# Side-chain swaps in a nanobody against a Pseudomonas winged helix-turn-helix protein

The target is a winged helix-turn-helix domain-containing protein from Pseudomonas, and the sequence here may cover just one domain of it.

Target sequence: MFGFSYADICLSALTRQVVCNARCVRLKPTGFNMLVFLMENAEQIVSRESLLFNVWGYSFDPGTKILEVQLNYLRKNLVTLQSSIVIQTIRGRGLRLYRSDVR

The site combines the N-terminal stretch from Met1 to Tyr6, which ends in a strand, with a helix carrying Val36, Met39, Glu40 and Asn41. Ala13 and Leu14 lie in a nearby loop, and Ala42 to Gln44 follow the helix.

The binder is a 125-residue nanobody, numbered sequentially along its chain.

Starting nanobody: EVQLVESGGGLVQPGGSLRLSCAASGFTISYRYMAWFRQAPGKEREGVSGIRSDGGFTYYADSVKGRFTISSDNAKNTVYLQMNSLRPEDTAVYYCARTRGLLSVFRGDTSGAYWGKGTLVTVSS

Modelled complex:
Amino acid sequence: MFGFSYADICLSALTRQVVCNARCVRLKPTGFNMLVFLMENAEQIVSRESLLFNVWGYSFDPGTKILEVQLNYLRKNLVTLQSSIVIQTIRGRGLRLYRSDVR
Amino acid sequence: EVQLVESGGGLVQPGGSLRLSCAASGFTISYRYMAWFRQAPGKEREGVSGIRSDGGFTYYADSVKGRFTISSDNAKNTVYLQMNSLRPEDTAVYYCARTRGLLSVFRGDTSGAYWGKGTLVTVSS
Repeated sequence: MFGFSYADICLSALTRQVVCNARCVRLKPTGFNMLVFLMENAEQIVSRESLLFNVWGYSFDPGTKILEVQLNYLRKNLVTLQSSIVIQTIRGRGLRLYRSDVR
Repeated sequence: EVQLVESGGGLVQPGGSLRLSCAASGFTISYRYMAWFRQAPGKEREGVSGIRSDGGFTYYADSVKGRFTISSDNAKNTVYLQMNSLRPEDTAVYYCARTRGLLSVFRGDTSGAYWGKGTLVTVSS
């Protein structure tokens, strides 16, 4: 049931499972949605405002750390998966998801 | 004016193949989310497959994965759906769409999408 694919990762939206090689994690709903949104915009810088709107539905910045909490959560899971995918913080601009194994 | 024109539908026997084309005009498909939906008589429209036009991110519904392949040719501004091992349950009108993202294709979320007029695929012996 892994209908979505990017780089070394396949995902199931039904189960929120993410697979890389033989490793698998199940993400919480918000983390899964954030990962898919970043993958949909791979290699492009995605602003905080865009993430707040597309992941949480906020048309304003609530001033909380909800984005940072989810970012840390996703990074931990990508390490567990040993994926080549990196979520990079671009100072003052936003986040960028990319493949570290492609130069 | 945004236009999406599907072609390639027809009558085919079970086990056969068809290739659908979707010619886009009024915008460049580069870095856009393009998708195929289908609607069988009496059924709700469902997402079949989607692609970010650079080919890096794809979606397939479970019912078609392994049999259908979505692709794009950015130079021709065209999206394709190669349909192999066709089954009677694949009979439907197939619609090309420009969507907000691939998760919307999975969820069947049609808000904000641009649609073609559809092309009929009939799979029958």

At the outset, the nanobody pairs backbone with the target's N-terminal stretch through Thr58 and Tyr60, while all three CDRs reach target Glu40. Each round is compared with the parent, the best design so far. All structures and binding outcomes here are computer predictions, not measurements.

## Round 1: Phe106 to Tyr

Swapping Phe106 to Tyr in CDR3 makes predicted binding stronger. The Phe rests against target Phe4, Ala13 and Leu14; the Tyr keeps Phe4 and Ala13 but lets go of Leu14. Its hydroxyl may suit a partly exposed edge, though no new hydrogen bond explains the gain. Tyr106 is carried forward.

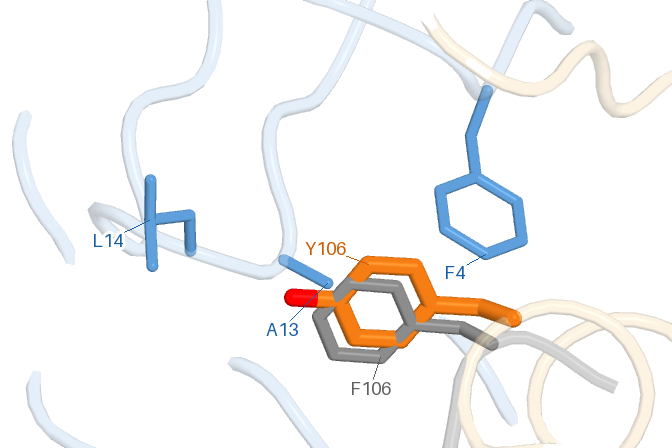
Phe106 to Tyr beside target Phe4, Ala13 and Leu14, with the old side chain gray, the new one orange and target residues blue. Throughout, dashed lines are the polar contacts of just the one model drawn; only those that persist from model to model count as bonds in the text.

## Round 2: Tyr31 to Asn and Tyr33 to His

With Tyr31 to Asn and Tyr33 to His, both in CDR1, predicted affinity increases. Position 31 only grazes target Gln44 either way. His33, like the Tyr, lies against target Glu40 and hydrogen-bonds to its backbone. Elsewhere, binder Arg52 gains contact with target Asn41, and binder Leu102 loses target Phe4. Smaller polar residues may fit the end of the helix more easily, but neither swap can be credited alone. Both are kept.

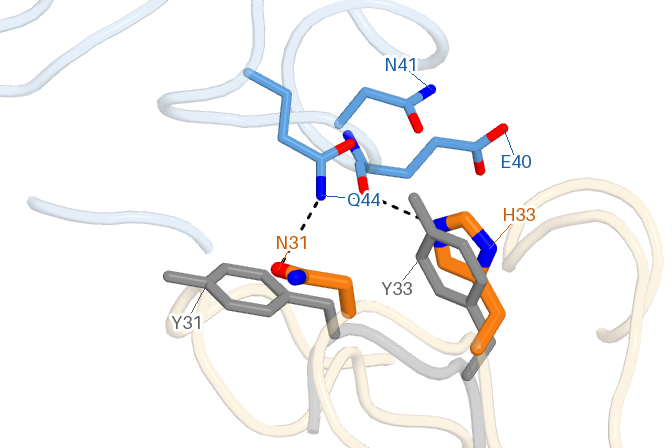
Tyr31 to Asn and Tyr33 to His, with target Glu40, Asn41 and Gln44.

## Round 3: Phe57 to Ile and Tyr59 to Asp

Predicted binding is much weaker with Phe57 to Ile and Tyr59 to Asp in CDR2, and the model cannot place the nanobody reliably. In the parent, Phe57 bridges the target's strand (Phe4, Ser5, Tyr6) and helix (Val36, Met39, Glu40), while Tyr59 covers target Gly3 and Phe4. Removing both rings and putting a charge by Phe4 probably dismantles the hydrophobic core of the interface. The parent stays.

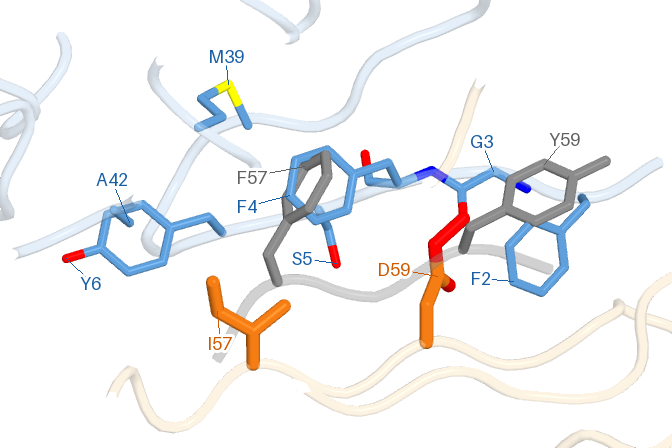
Phe57 to Ile and Tyr59 to Asp, with target residues including Gly3, Phe4, Tyr6 and Met39.

## Round 4: Ser104 to Ala

Ser104 to Ala in CDR3 leaves predicted affinity essentially unchanged. Neither side chain makes a lasting contact with the target, so the hydroxyl seems dispensable. The parent keeps its Ser.

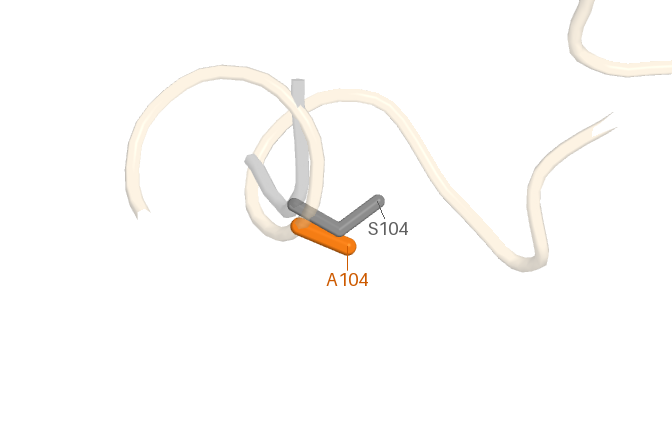
Ser104 to Ala, with no target residue near enough to draw.

## Round 5: Leu103 to Thr

When CDR3 takes Leu103 to Thr, predicted affinity decreases sharply. The Leu sits against target Phe4 and Val36, and its backbone hydrogen-bonds to target Glu40. Thr keeps Val36 and the backbone bond, and even adds a hydrogen bond to Glu40, but it no longer reaches Phe4. Contacts shift around the target's N-terminus, and binder Phe57 loses target Val36. The extra polar bond apparently cannot pay for the lost hydrophobic packing, and Leu103 remains.

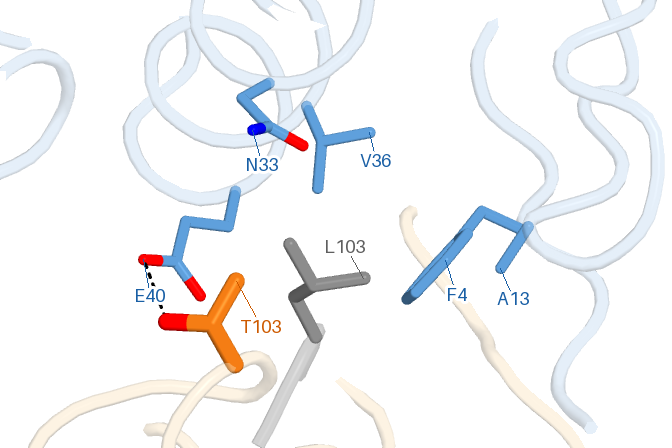
Leu103 to Thr, with target residues including Phe4, Val36 and Glu40.

## Round 6: Asn31 to Tyr and His33 to Asp

Combining Asn31 to Tyr with His33 to Asp is expected to hurt binding badly. The restored Tyr31 has no steady target contact. Asp33 gives up the His hydrogen bond to the backbone of target Glu40 and brings a negative charge close to that acidic residue. Binder Leu103 also loses target Phe4. Repulsion is the likeliest culprit, since Tyr31 was tolerated earlier, though the swaps are not separated. Neither is kept.

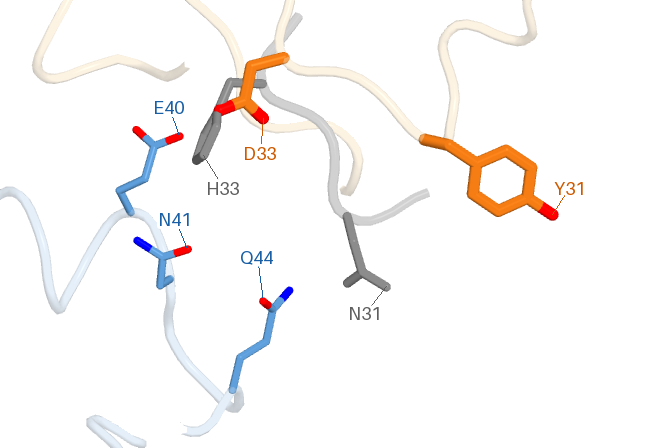
Asn31 to Tyr and His33 to Asp, with target Glu40, Asn41 and Gln44.

## Round 7: Phe57 to His and Leu102 to Phe

Phe57 to His in CDR2, together with Leu102 to Phe in CDR3, gives far lower predicted affinity and no dependable docked structure. His offers a smaller, more polar ring to the largely nonpolar patch between strand and helix. The bulkier Phe102 might disturb the backbone hydrogen bond that Leu102 makes to target Glu40. Either could be responsible, and the parent is unchanged.

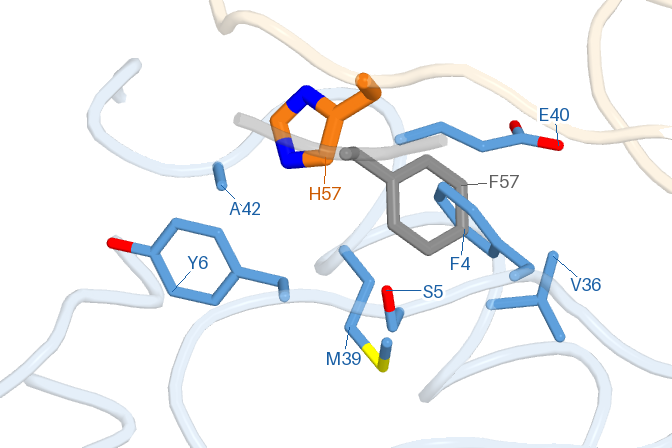
Phe57 to His, with target residues including Phe4, Tyr6, Val36 and Met39.

## Round 8: Phe57 to Val and Tyr106 to Trp

For Phe57 to Val with Tyr106 to Trp, predicted binding is considerably weaker. Val57 touches only target Glu40, abandoning the strand as well as Val36 and Met39. Trp106 keeps target Ala13 but trades Phe4 for Phe32. Binder Leu102 regains target Phe4, yet both edited positions have left that ring. Val looks too short to bridge the site, although Trp may share the blame. Both are dropped.

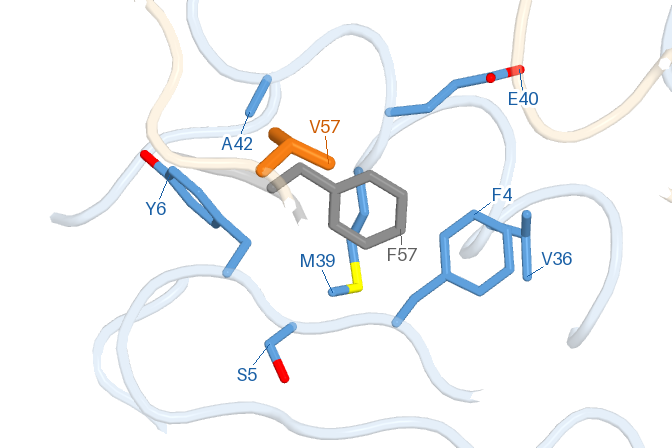
Phe57 to Val, with target residues including Phe4, Tyr6, Met39 and Glu40.

## Round 9: Arg32 to Lys

After Arg32 to Lys in CDR1, predicted binding is about the same. The charge is conserved, and neither residue engages the target consistently. Binder Phe57 loses its contact with target Val36 at no evident cost. Arg32 stays.

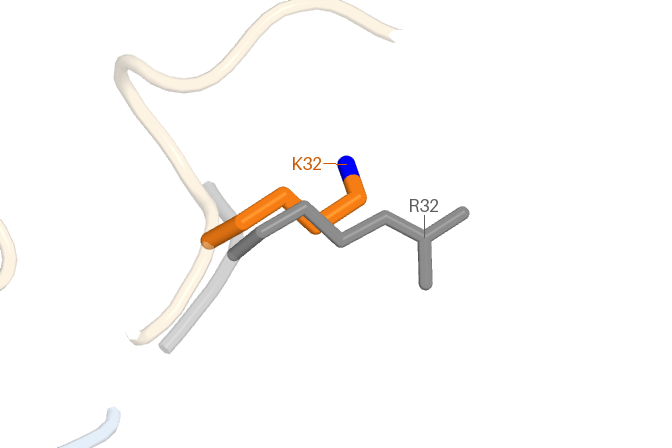
Arg32 to Lys, with no target residue within drawing range.

## Round 10: Arg52 to Pro and Phe57 to Ile

Predicted affinity falls steeply with Arg52 to Pro and Phe57 to Ile in CDR2, and the binding mode becomes uncertain. The parent's Arg52 lies against target Asn41 and hydrogen-bonds to the backbone of Glu40 and Ala42, a natural role for a positive group at a helix's C-terminal end. Pro cannot donate those bonds and may distort the loop, while Ile again removes the bridging ring. Their shares of the loss are unknown, and the parent stands.

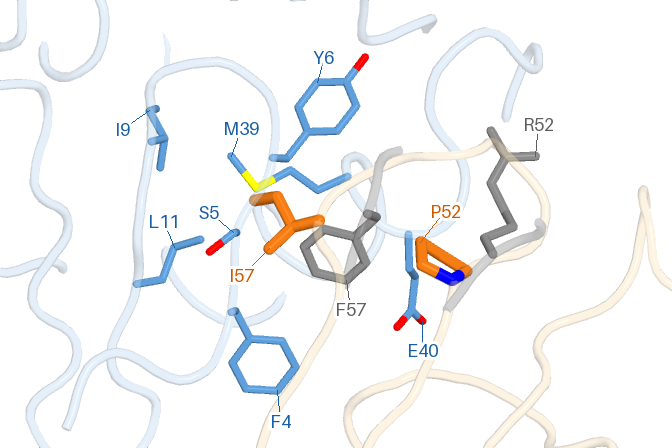
Arg52 to Pro and Phe57 to Ile, laid onto the parent's pose, with target residues including Phe4, Tyr6, Met39 and Glu40.

## Round 11: Gly101 to His

On its own, Gly101 to His in CDR3 makes predicted binding much weaker. The Gly merely brushes target Glu40, whereas His meets target Phe37 and hydrogen-bonds to Glu40 and Asn54. Binder Phe57 loses target Val36, but that cost nothing in round 9, so the contacts do not explain the result. Perhaps the loop needs glycine's small size or backbone freedom. Gly101 is retained.

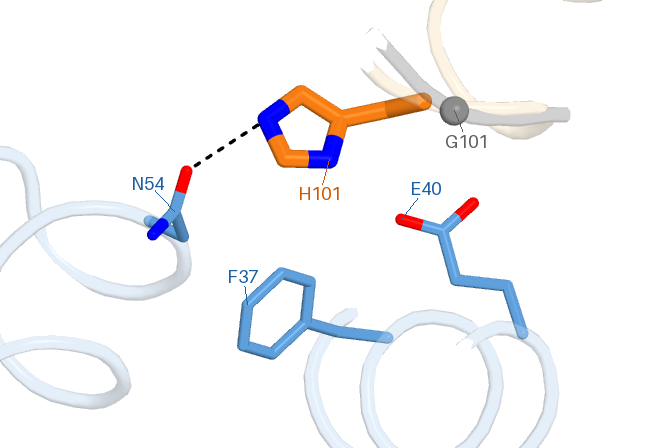
Gly101 to His, with target Phe37, Glu40 and Asn54.

## Round 12: Arg52 to Met and Gly101 to Ile

Pairing Arg52 to Met with Gly101 to Ile lowers predicted affinity greatly, leaving no trustworthy model of the complex. Met is long like Arg but cannot donate hydrogen bonds to the backbone of target Glu40 and Ala42. Ile puts a branched side chain where His was already costly. Either might be enough, and neither is adopted.

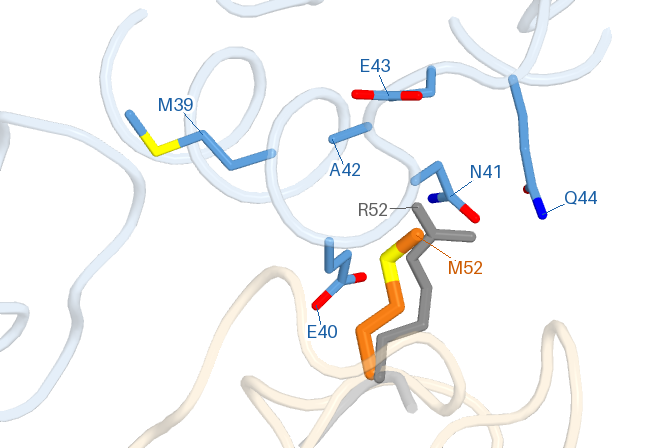
Arg52 to Met, laid onto the parent's pose, with target Met39 through Gln44.

## Round 13: His33 to Asn and Asp54 to Ser

With His33 to Asn in CDR1 and Asp54 to Ser in CDR2, predicted binding is much stronger. Binder Asn33 keeps the hydrogen bond to the backbone of target Glu40 without pressing against that residue. Asp54 had no steady contact, while Ser54 lightly touches target Ala42 and Glu43. Binder Asn31 now settles against target Gln44, and Arg52 against Glu40 and Ala42, although binder Arg107 loses a hydrogen bond to the target's own Asn33.

A compact amide and the removal of a negative charge near Glu43 may together let the loops seat more closely. The two effects cannot be separated, and this variant becomes the parent.

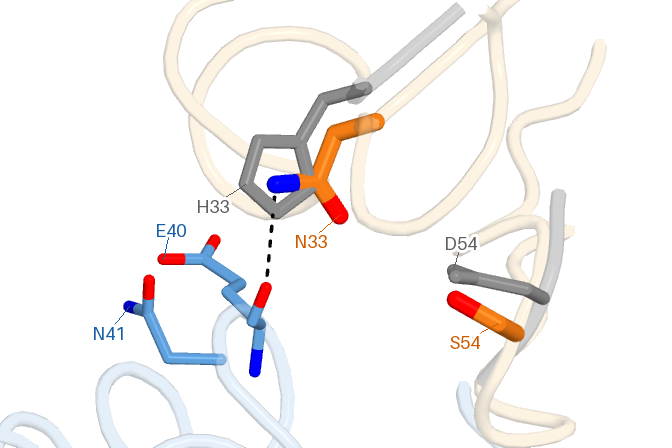
His33 to Asn and Asp54 to Ser, with target Glu40 and Asn41.

## Round 14: Asn33 to Phe and Gly101 to Ser

Making Asn33 to Phe and Gly101 to Ser in the nanobody decreases predicted affinity substantially. Phe33 leans on target Glu40 but cannot hydrogen-bond to its backbone, and Ser101 only skims Glu40, as Gly did. Binder Asn31 loses target Gln44, and Arg52 loses its packing with Asn41 and Ala42. Tyr and His both served at position 33, so the missing donor seems a likelier problem than the ring, though losing Gly may also matter. The parent is kept.

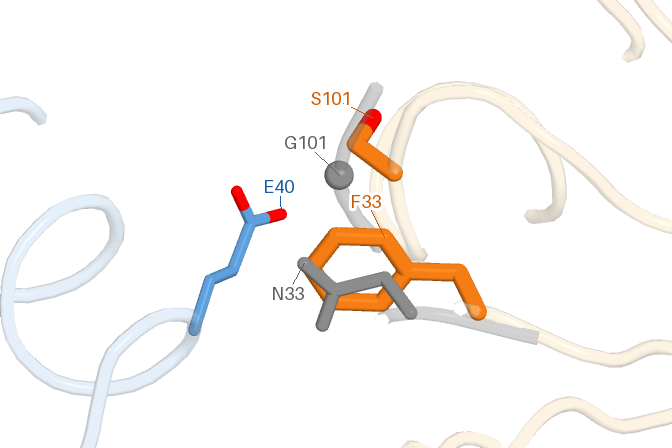
Asn33 to Phe and Gly101 to Ser, with target Glu40.

## Round 15: Leu102 to Arg

Leu102 to Arg in CDR3 is expected to hurt binding severely, and the model finds no convincing placement. In this parent, Leu102 touches target Phe4 while its backbone hydrogen-bonds to Glu40. Arg might seem a good partner for that acid, but the side chain faces a hydrophobic patch, where its length and charge are probably hard to accommodate. Leu102 stays.

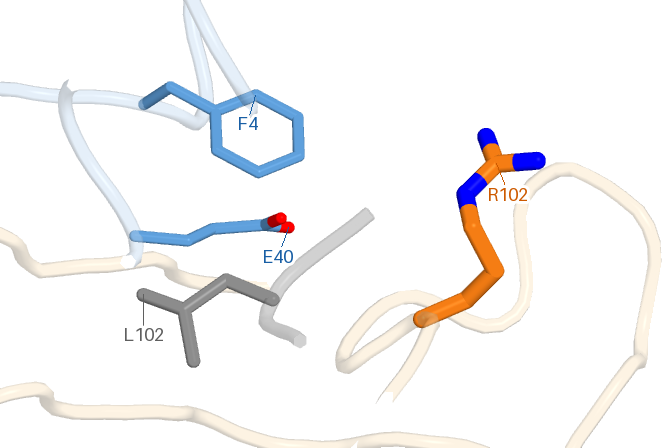
Leu102 to Arg, laid onto the parent's pose, with target Phe4 and Glu40.

## Round 16: Asn33 to Arg and Leu103 to Ser

Predicted affinity is far lower for the binder swaps Asn33 to Arg and Leu103 to Ser, with no reliable bound arrangement. Ser removes the hydrocarbon that covers target Phe4 and Val36, echoing the Thr in round 5. Arg may be too long to reproduce the Asn hydrogen bond to the Glu40 backbone, but its own effect is not isolated. Both are discarded.

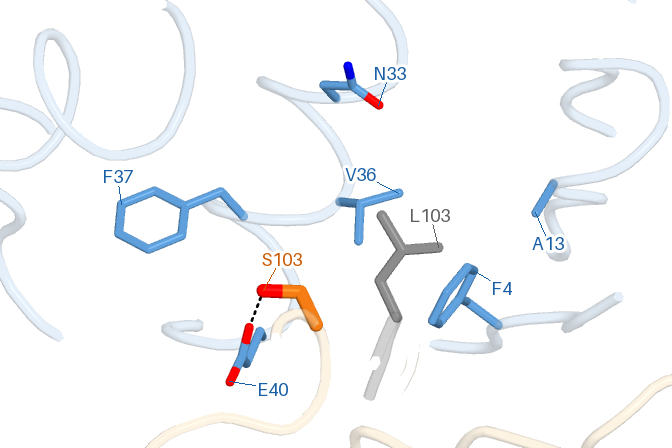
Leu103 to Ser, with target residues including Phe4, Val36 and Glu40.

## Round 17: Gly55 to Asp

Gly55 to Asp in CDR2 leaves predicted binding much weaker and the docking unresolved. The Gly sits just within reach of target Tyr6, Ala42 and Glu43. Asp would add bulk there, put a like charge near Glu43 and restrict the turn, any of which could explain the loss. The parent keeps Gly55.

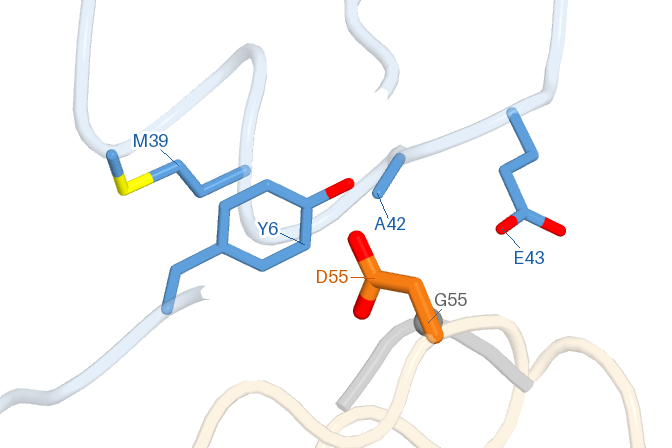
Gly55 to Asp, laid onto the parent's pose, with target Tyr6, Met39, Ala42 and Glu43.

## Round 18: Gly56 to Tyr

Next door, Gly56 to Tyr makes no appreciable difference to predicted affinity. Both residues have only glancing contact with target Ser5 and Tyr6, suggesting that the ring points mostly into solvent. Binder Asn33 gains packing with target Glu40, while Arg52 loses it with Ala42. The swap is not carried forward.

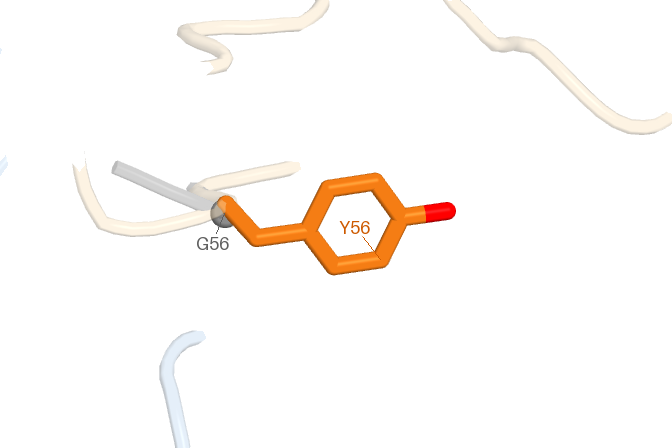
Gly56 to Tyr, with no target residue close enough to show.

## The final design and what the target wants

The best design is the one from round 13, carrying Tyr31 to Asn, Tyr33 to Asn, Asp54 to Ser and Phe106 to Tyr. Its predicted binding is far stronger than the starting nanobody's, and its interface is modelled with confidence.

Final nanobody: EVQLVESGGGLVQPGGSLRLSCAASGFTISNRNMAWFRQAPGKEREGVSGIRSSGGFTYYADSVKGRFTISSDNAKNTVYLQMNSLRPEDTAVYYCARTRGLLSVYRGDTSGAYWGKGTLVTVSS

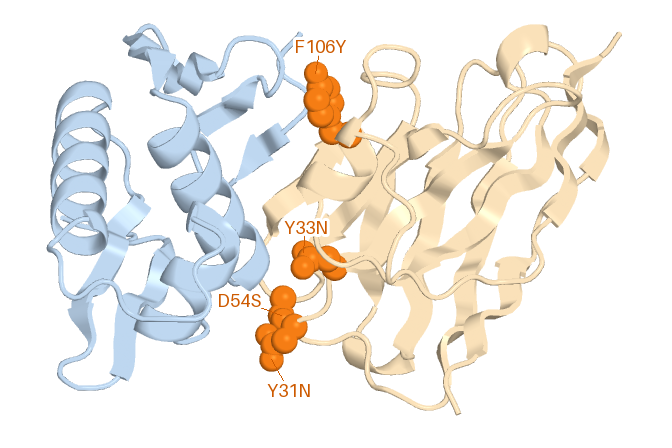
The final complex, with the target pale blue, the binder pale orange and side chains that differ from the start as orange spheres.

The predictions favor a hydrophobic cluster around target Phe4 and Val36, built from binder Phe57, Tyr59, Leu102, Leu103 and Tyr106, beside the backbone pairing of Thr58 and Tyr60. Phe57 spans strand and helix, and every variant replacing it fares badly, though always with a second swap. Single swaps support Leu over Arg at 102, Leu over Thr at 103, and Tyr over Phe at 106.

At the end of the target's helix, the predictions favor hydrogen-bond donors to the backbone: Arg at binder position 52 and a neutral polar residue at 33, with small polar neighbors at 31 and 54. That evidence comes from paired swaps. Binder positions 32, 56 and 104 tolerate the changes tried without a gain.

The things to avoid, on these predictions, are acidic side chains near target Glu40 and Glu43, replacing binder Gly55 or Gly101, and trading hydrophobic cover of target Phe4 for an extra polar contact.